Substitutions in a minibinder against a sponge PBDC1-like protein

The target is a PBDC1-like protein from Porifera, possibly a single domain of it: MDSDLAAALGADLSAPLPSSRAEDYQNDYVIEAQWAEKCGKQSETYFKLLTAIDPKQLRLTRRDDDIYEDFLQGFSDMQIDVVRVNDLHSPEAKAMWRAFCMKYEGQIEDFNFGTLLRLDVAGEYSQENTILVPRVQFYAIEIARNRRGLNNCHYEAAQKAKKDSS

The starting design is a 69-residue minibinder: SLLAYFFPLVQRDIAAYFGKEKERKRARERLKRYIPILEKLIKSSKSPKGRKAAEFVKRLMEQAIELLS

This is the structural model for those sequences.
Amino acid sequence: MDSDLAAALGADLSAPLPSSRAEDYQNDYVIEAQWAEKCGKQSETYFKLLTAIDPKQLRLTRRDDDIYEDFLQGFSDMQIDVVRVNDLHSPEAKAMWRAFCMKYEGQIEDFNFGTLLRLDVAGEYSQENTILVPRVQFYAIEIARNRRGLNNCHYEAAQKAKKDSS
Amino acid sequence: SLLAYFFPLVQRDIAAYFGKEKERKRARERLKRYIPILEKLIKSSKSPKGRKAAEFVKRLMEQAIELLS
Repeated sequence: MDSDLAAALGADLSAPLPSSRAEDYQNDYVIEAQWAEKCGKQSETYFKLLTAIDPKQLRLTRRDDDIYEDFLQGFSDMQIDVVRVNDLHSPEAKAMWRAFCMKYEGQIEDFNFGTLLRLDVAGEYSQENTILVPRVQFYAIEIARNRRGLNNCHYEAAQKAKKDSS
Repeated sequence: SLLAYFFPLVQRDIAAYFGKEKERKRARERLKRYIPILEKLIKSSKSPKGRKAAEFVKRLMEQAIELLS
């Protein structure tokens, strides 16, 4: 986890908040702060798994095989080593991704949650190397990255560092 | 914190990504109202840490607005 990203997720700024009704946000503030922390911890936890477990063996959901098969049907030509933002944000891409993700409504917990995806698979999580995507879109891309060996550089680097240090 | 205030707004509105165009438009409009506020916070921030946090929140808002376009 990039330390700047972790700080941003938990930062307490001195500038006044723009809310005109602070009392209206009391309970929502606590719940939403828990969600913000959870999002940052999810990225940190996932990246640790990529360094600790062979990513080709990593399972992200109970539906990984279905998700990967669906991904291959609709997105086999997509560049996923370095994701192009237009492949996520063009009107055509959005229509295809909405249809893809909706297949998993009710089957994937939090299928529509905002999730941080690394743009360049070889990089770490950083503000510059992340983009916000729906949870199922994150799964589709990361399952494909793992099965194609694109995340193995992180595992291999961690194993080499461990061997060299012992 | 700034992220704790704004991230829930992003999280709730990004669910409209799966909704109809009318719902996505409403969500975009709600998020766009915060962009000038975040720009002012960035310009007036007294600390580098606070400025960087505000910049990150603005980027998340812009990304959500783009997804909802």

Every structure and outcome here is a computer prediction, and none has been measured.

What does R12K do to the starting design? The binder's R12, in helix 1, has no consistent contact with the target. With lysine there, predicted affinity falls. K12 finds no partner either, but the binder settles differently, and its F7 moves from target A36 to W35. The local contacts do not explain the loss, and the starting design remains the parent, the best so far and the base for the next variant.

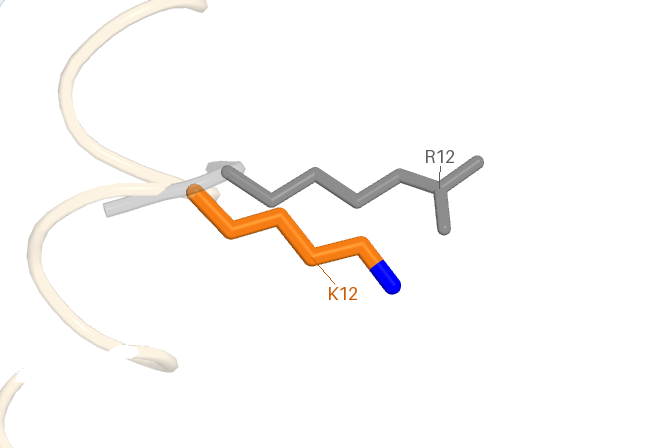
R12K, with no target residue near enough to draw; close-ups show the old side chain in gray, the new one in orange and target residues in blue. Throughout, dashed lines are the polar contacts of just the one model drawn; the text follows the consensus of the predictions, so the two can differ.

How does E66D fare in helix 3? The binder's E66 rests against target H89 and holds target K94 through a salt bridge and a backbone hydrogen bond. The variant is expected to be a weaker binder. D66 keeps the backbone bond and adds a hydrogen bond to H89, but the salt bridge is gone, probably because aspartate is one carbon shorter. The parent stays.

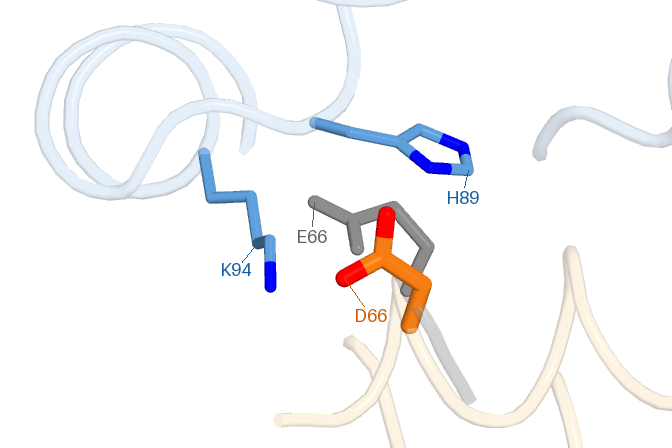
E66D beside target H89 and K94.

What happens when A15L is paired with R59M? The binder's A15 only grazes target N112, while its R59 donates a hydrogen bond to the backbone of target Q127. This pair is predicted to bind more weakly and is dropped. L15 now leans on N112 and M59 on Q127. Methionine cannot replace arginine's hydrogen bond, a plausible cost, though either substitution could be responsible.

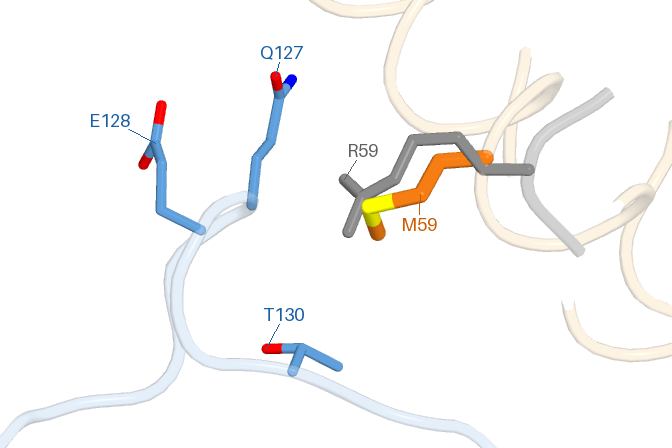
R59M with target Q127, E128 and T130.

And R59Q, replacing the same arginine that bonds to the target's Q127 backbone? Predicted affinity rises. Q59 preserves that bond and makes another to Q127. An amide can both donate and accept hydrogen bonds, which likely suits a glutamine partner. This variant becomes the parent.

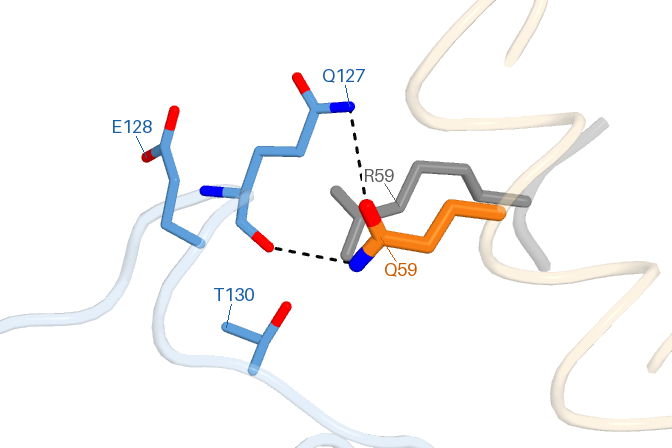
R59Q with target Q127, E128 and T130.

What do R12K and L67I do together? The binder's R12 still has no regular partner, and its L67 lies against target H89 and L132. Predicted affinity falls sharply, so neither is kept. I67 retains H89 but loses L132, and the binder's E66 salt bridge and S69 hydrogen bond to target K94 both disappear. Isoleucine branches next to the backbone and may unsettle this end of helix 3, but its effect cannot be separated from that of K12.

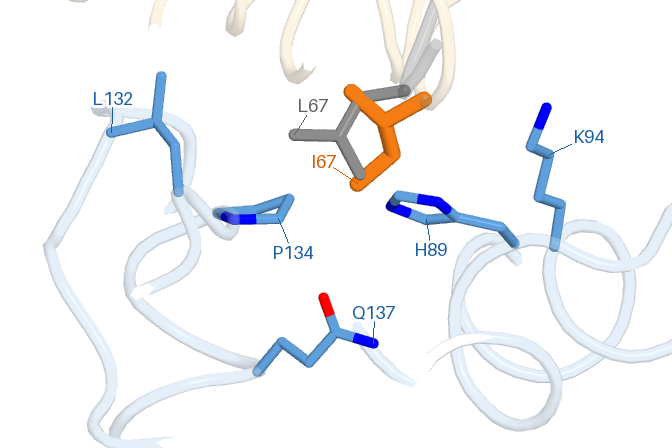
L67I with target H89, K94, L132, P134 and Q137, the old binder overlaid on the new pose.

How does R12K behave alone on this parent, where the arginine is unengaged? The variant is predicted to bind more weakly and is set aside. K12 forms a salt bridge with target E32 as the binder repositions, so the contacts offer no reason for the decline. An added salt bridge does not guarantee a better prediction.

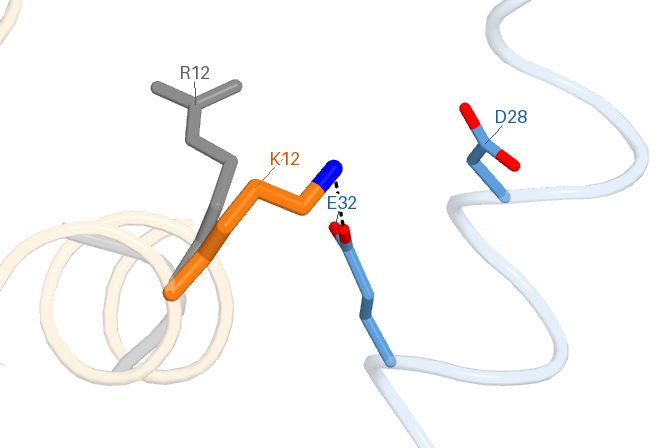
R12K near target D28 and E32, the old binder overlaid on the new pose.

What if R12K comes with Q63H? Unlike R12, the binder's Q63 is well connected, touching target I131 and hydrogen bonding to the backbone of T130 and L132. The expected result is a weaker binder, leaving the parent in place. H63 keeps only the I131 contact. The missing bonds might matter, but R12K alone already lowers predicted affinity, so histidine cannot be singled out.

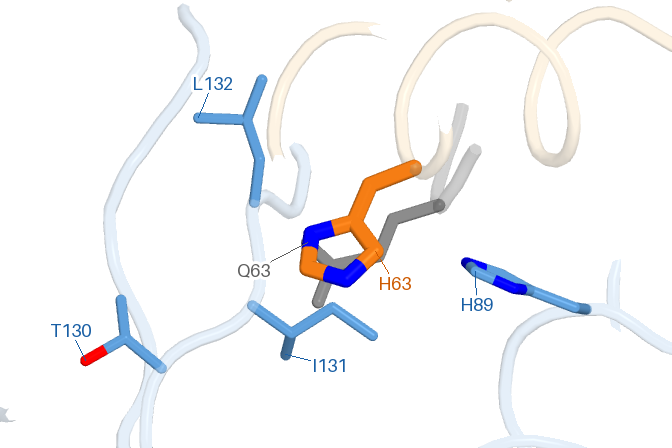
Q63H with target H89, T130, I131 and L132.

What comes of D13E and Y17F in helix 1? The binder's D13 makes no lasting target contact. Its Y17 sits against target R98 and P134, with hydrogen bonds to the K94 backbone and, from its own backbone, to R98. The variant is predicted to bind more tightly and takes over as parent. E13 stays unengaged, while F17 gives up the bond to K94 and nestles against K94, R98 and P134.

The binder's Q11 and V-shaped hydrophobic neighbor I14 also gain contact with target G114, Q11 through a bond between backbones. The E66 salt bridge and S69 bond to target K94 are lost, so neither seems indispensable. Phenylalanine may suit the proline ring and the hydrocarbon stems of lysine and arginine, although E13, a better helix former than aspartate, could contribute.

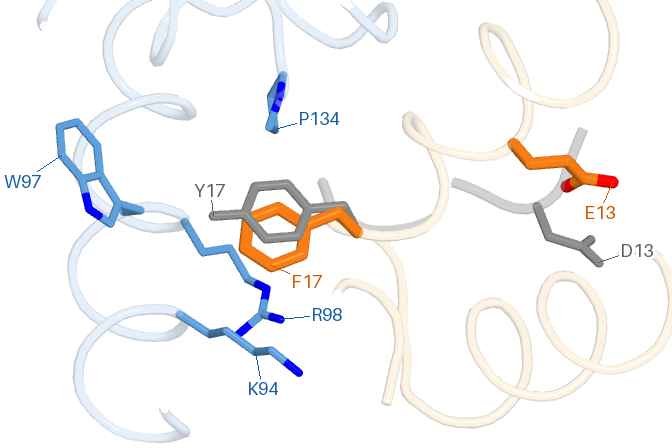
Y17F and D13E, with target K94, W97, R98 and P134.

How do P8F, I14V and Q63H work as a set? In this parent the binder's P8 has no dependable contact, I14 touches target G114, L132 and P134, and Q63 still meets target I131 and bonds to the T130 and L132 backbone. Predicted affinity rises, and all three are carried forward. F8 spreads across target E32, W35, A36 and F113, V14 keeps the old partners, and H63 retains only I131. The added aromatic surface is the likeliest explanation, perhaps helped by removing a proline from a helix, but the variant does not isolate it.

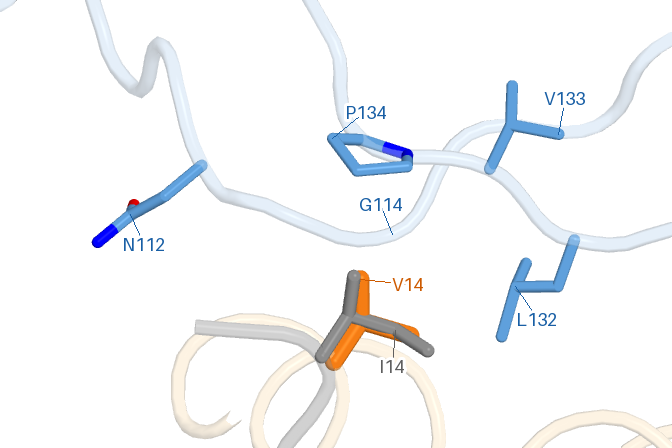
I14V with target N112, G114, L132, V133 and P134, the old binder overlaid on the new pose.

What does L67I do by itself? The binder's L67 now contacts target H89, and its backbone bonds to target K94. The variant is expected to be a weaker binder and goes no further. I67 keeps both interactions in a shifted pose, so the contacts leave the result unexplained. Isoleucine's lower preference for helices is one possibility.

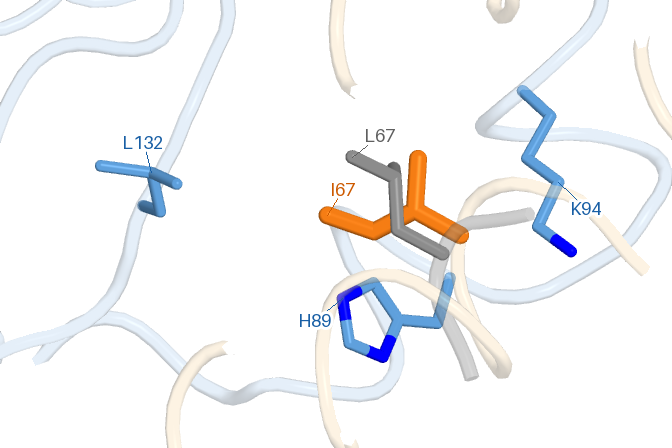
L67I with target H89, K94 and L132.

What about A4L, where the binder's alanine just brushes target A36? Predicted affinity is about the same, and the parent stands. L4 finds no stable partner, which probably explains why its extra bulk adds little. Elsewhere, the binder's F56 picks up target L9 while its F7 lets go of target L116.

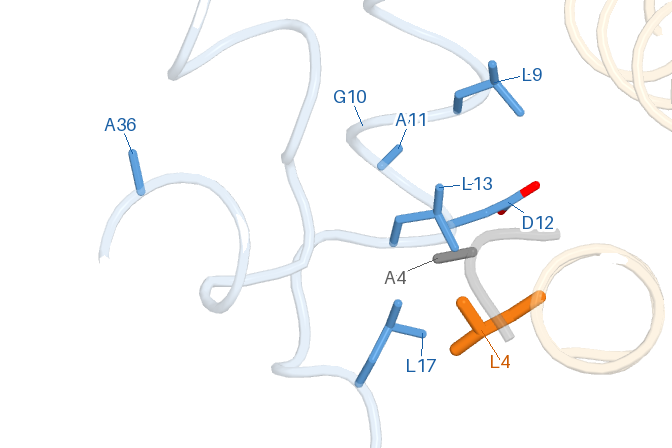
A4L amid target L9, G10, A11, D12, L13, L17 and A36.

How does the design respond to F17A with L60F? The binder's F17 covers target K94, R98 and P134, and its L60 touches target L116. The pair is predicted to bind far more weakly and is discarded. A17 hardly reaches R98 and P134, while F60 contacts L116 and adds target T130. The binder's L67 also loses its backbone bond to K94. Removing the ring at 17 probably leaves that patch uncovered, though a bulkier residue at 60 may also disturb the fit.

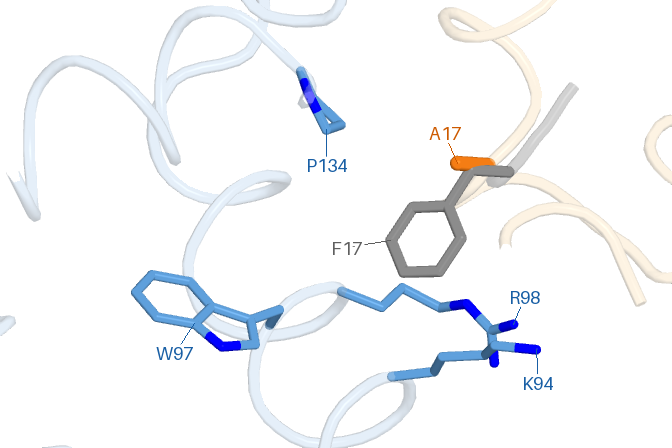
F17A with target K94, W97, R98 and P134.

What follows from F7D, R12M and Q59M? The binder's F7 rests on target L116, its R12 now touches target F113 and forms a salt bridge with E32, and its Q59 hydrogen bonds to target Q127. Predicted affinity falls steeply, and the parent is retained. D7 merely skims target G40. The methionines stay against F113 and Q127 but lose the polar interactions, and the binder's Q11 loses a bond to the target's G114 backbone. Aspartate is a poor match for a leucine surface, yet any of these substitutions could contribute.

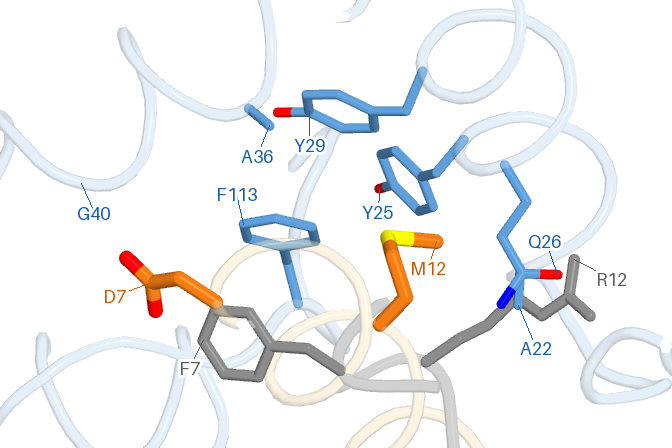
R12M and F7D, with target A22, Y25, Q26, Y29, A36, G40 and F113.

What is the effect of A53I, at a helix 3 position with no settled target contact? The variant is expected to bind about as well as the parent and is not adopted. I53 reaches target A8, near the target's N-terminus, but this small peripheral contact apparently adds little.

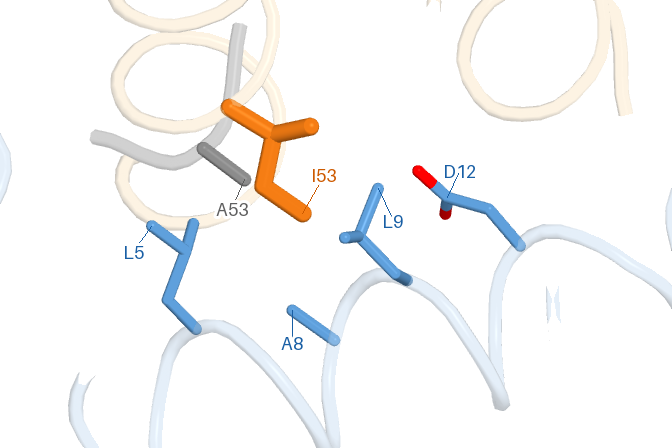
A53I near target L5, A8, L9 and D12.

Where do L3A and L60A lead? The binder's L3 has no persistent partner, while its L60 touches target L116. The variant is expected to be a stronger binder and becomes the new parent. Neither alanine holds a target contact, but the binder adjusts so that its F7 gains target L132, while its Q11 leaves target C39 and its F56 leaves T130. Less bulk at 60 may let the helices seat better, which would fit the earlier result with F60, but neither variant changes that position alone.

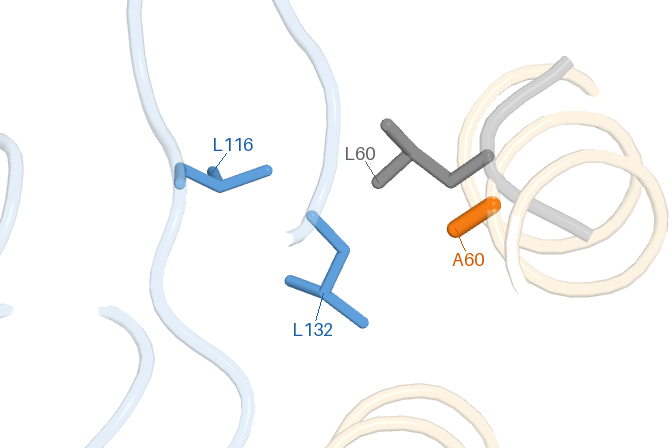
L60A with target L116 and L132.

What do L2R, F6I and I37F bring? None of these three binder positions regularly meets the target in the parent. Predicted affinity is essentially unchanged, so the substitutions are left behind. All three new side chains touch target L13, and I6 also reaches target L9 and L17. As with A53I, contact with the target's N-terminal stretch seems to count for little.

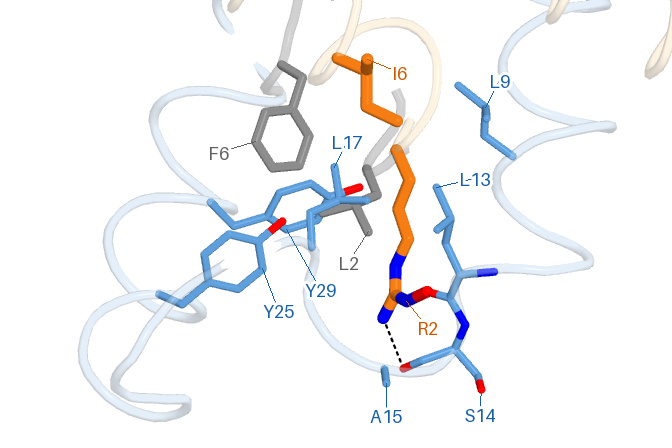
L2R and F6I, with target L9, L13, S14, A15, L17, Y25 and Y29.

How do A4E, F7Y and F56K play out? The binder's A4 lightly touches target A36, its F7 lies on target L116 and L132, and its F56 on target L116 and Q127. The prediction is for a much weaker binder, and the parent holds. E4 has no partner, Y7 only grazes target C39, and K56 scarcely meets Q127. The binder's V10 also loses target L132, and its Q59 loses a bond to Q127. Making both of L116's aromatic partners more polar probably undermines a hydrophobic cluster, though the individual costs are unknown.

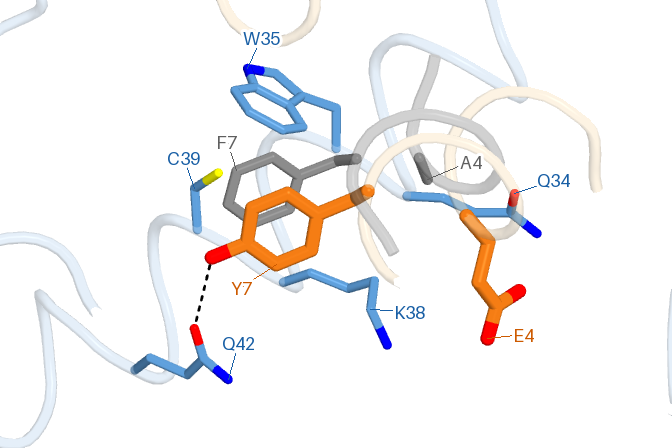
F7Y and A4E, with target Q34, W35, K38, C39 and Q42, the old binder overlaid on the new pose.

And A4M, at the binder alanine that skims target A36? Predicted affinity holds roughly level, and the parent is unchanged. M4 settles against target L9 and A36. Since leucine was also neutral here, the position appears to tolerate larger hydrophobic side chains without benefiting from them.

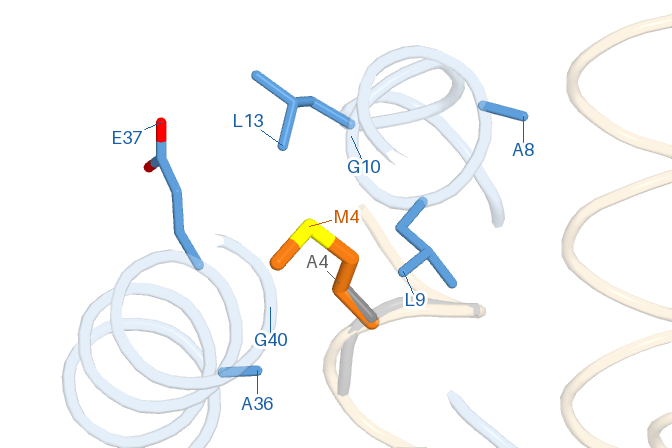
A4M among target A8, L9, G10, L13, A36, E37 and G40.

What happens with A15L and A53M? The binder's A15 now sits against target N112, their backbones joined by a hydrogen bond, while A53 remains unengaged. This variant is predicted to bind more weakly and is not kept. L15 touches target N112 and F113 but loses the backbone bond, and M53 finds no partner. Leucine may hold the backbones apart. That would fit the earlier A15L pair, although the substitution is never tested alone.

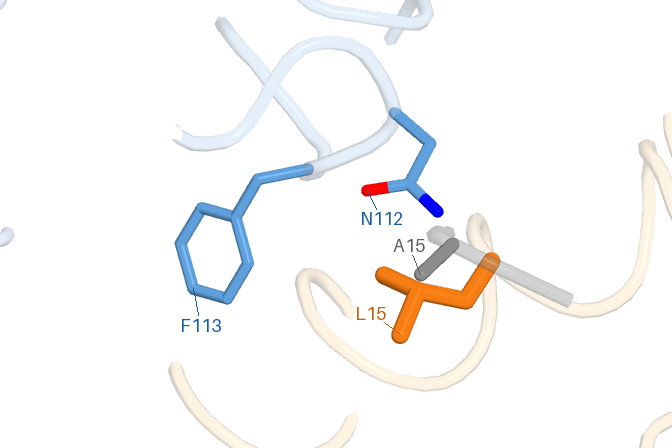
A15L with target N112 and F113.

The best design overall is the one produced by L3A and L60A, which also carries P8F, D13E, I14V, Y17F, R59Q and Q63H. It is predicted to bind far more tightly than the start, with a confidently modelled interface.

Its sequence is: SLAAYFFFLVQREVAAFFGKEKERKRARERLKRYIPILEKLIKSSKSPKGRKAAEFVKQAMEHAIELLS

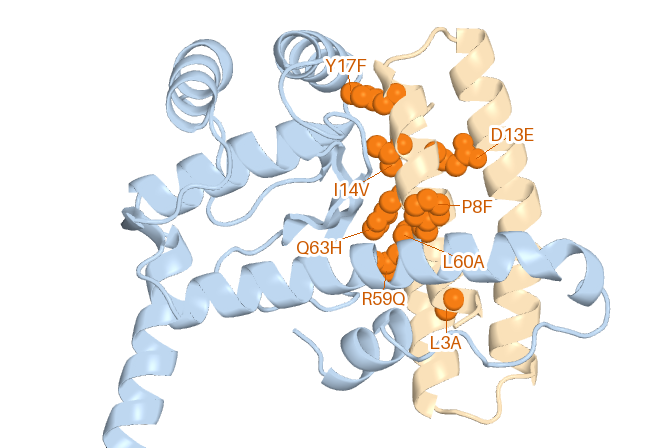
The final complex, with the target pale blue, the binder pale orange and side chains that differ from the start as orange spheres.

For this target, the predictions favor an aromatic face on the binder's helix 1. F8 covers target E32, W35, A36, C39 and F113. F7, together with F56 from helix 3, covers target L116, while binder F7, V10 and V14 meet target L132. F17 lies against target K94, R98 and P134, and the never-varied F18 spans target R98, C101, M102, F111, N112 and P134.

Around these hydrophobic patches, the predictions favor well-placed polar groups: binder Q11 bonding to the target's G114 backbone, R12 paired with target E32, and Q59 bonding to target Q127. Alanine appears to suit binder position 15, close to target N112, and position 60. At the end of helix 3, E66 and L67 are preferred beside target H89 and K94.

The predictions argue against R12K, E66D and L67I, each unfavorable alone. On the less direct evidence of combined substitutions, they also discourage polar or charged residues at binder positions 7 and 56, removing the ring at 17, methionine at 59 and bulk at 15 or 60. Extra contacts with the target's N-terminal stretch bring no clear predicted gain.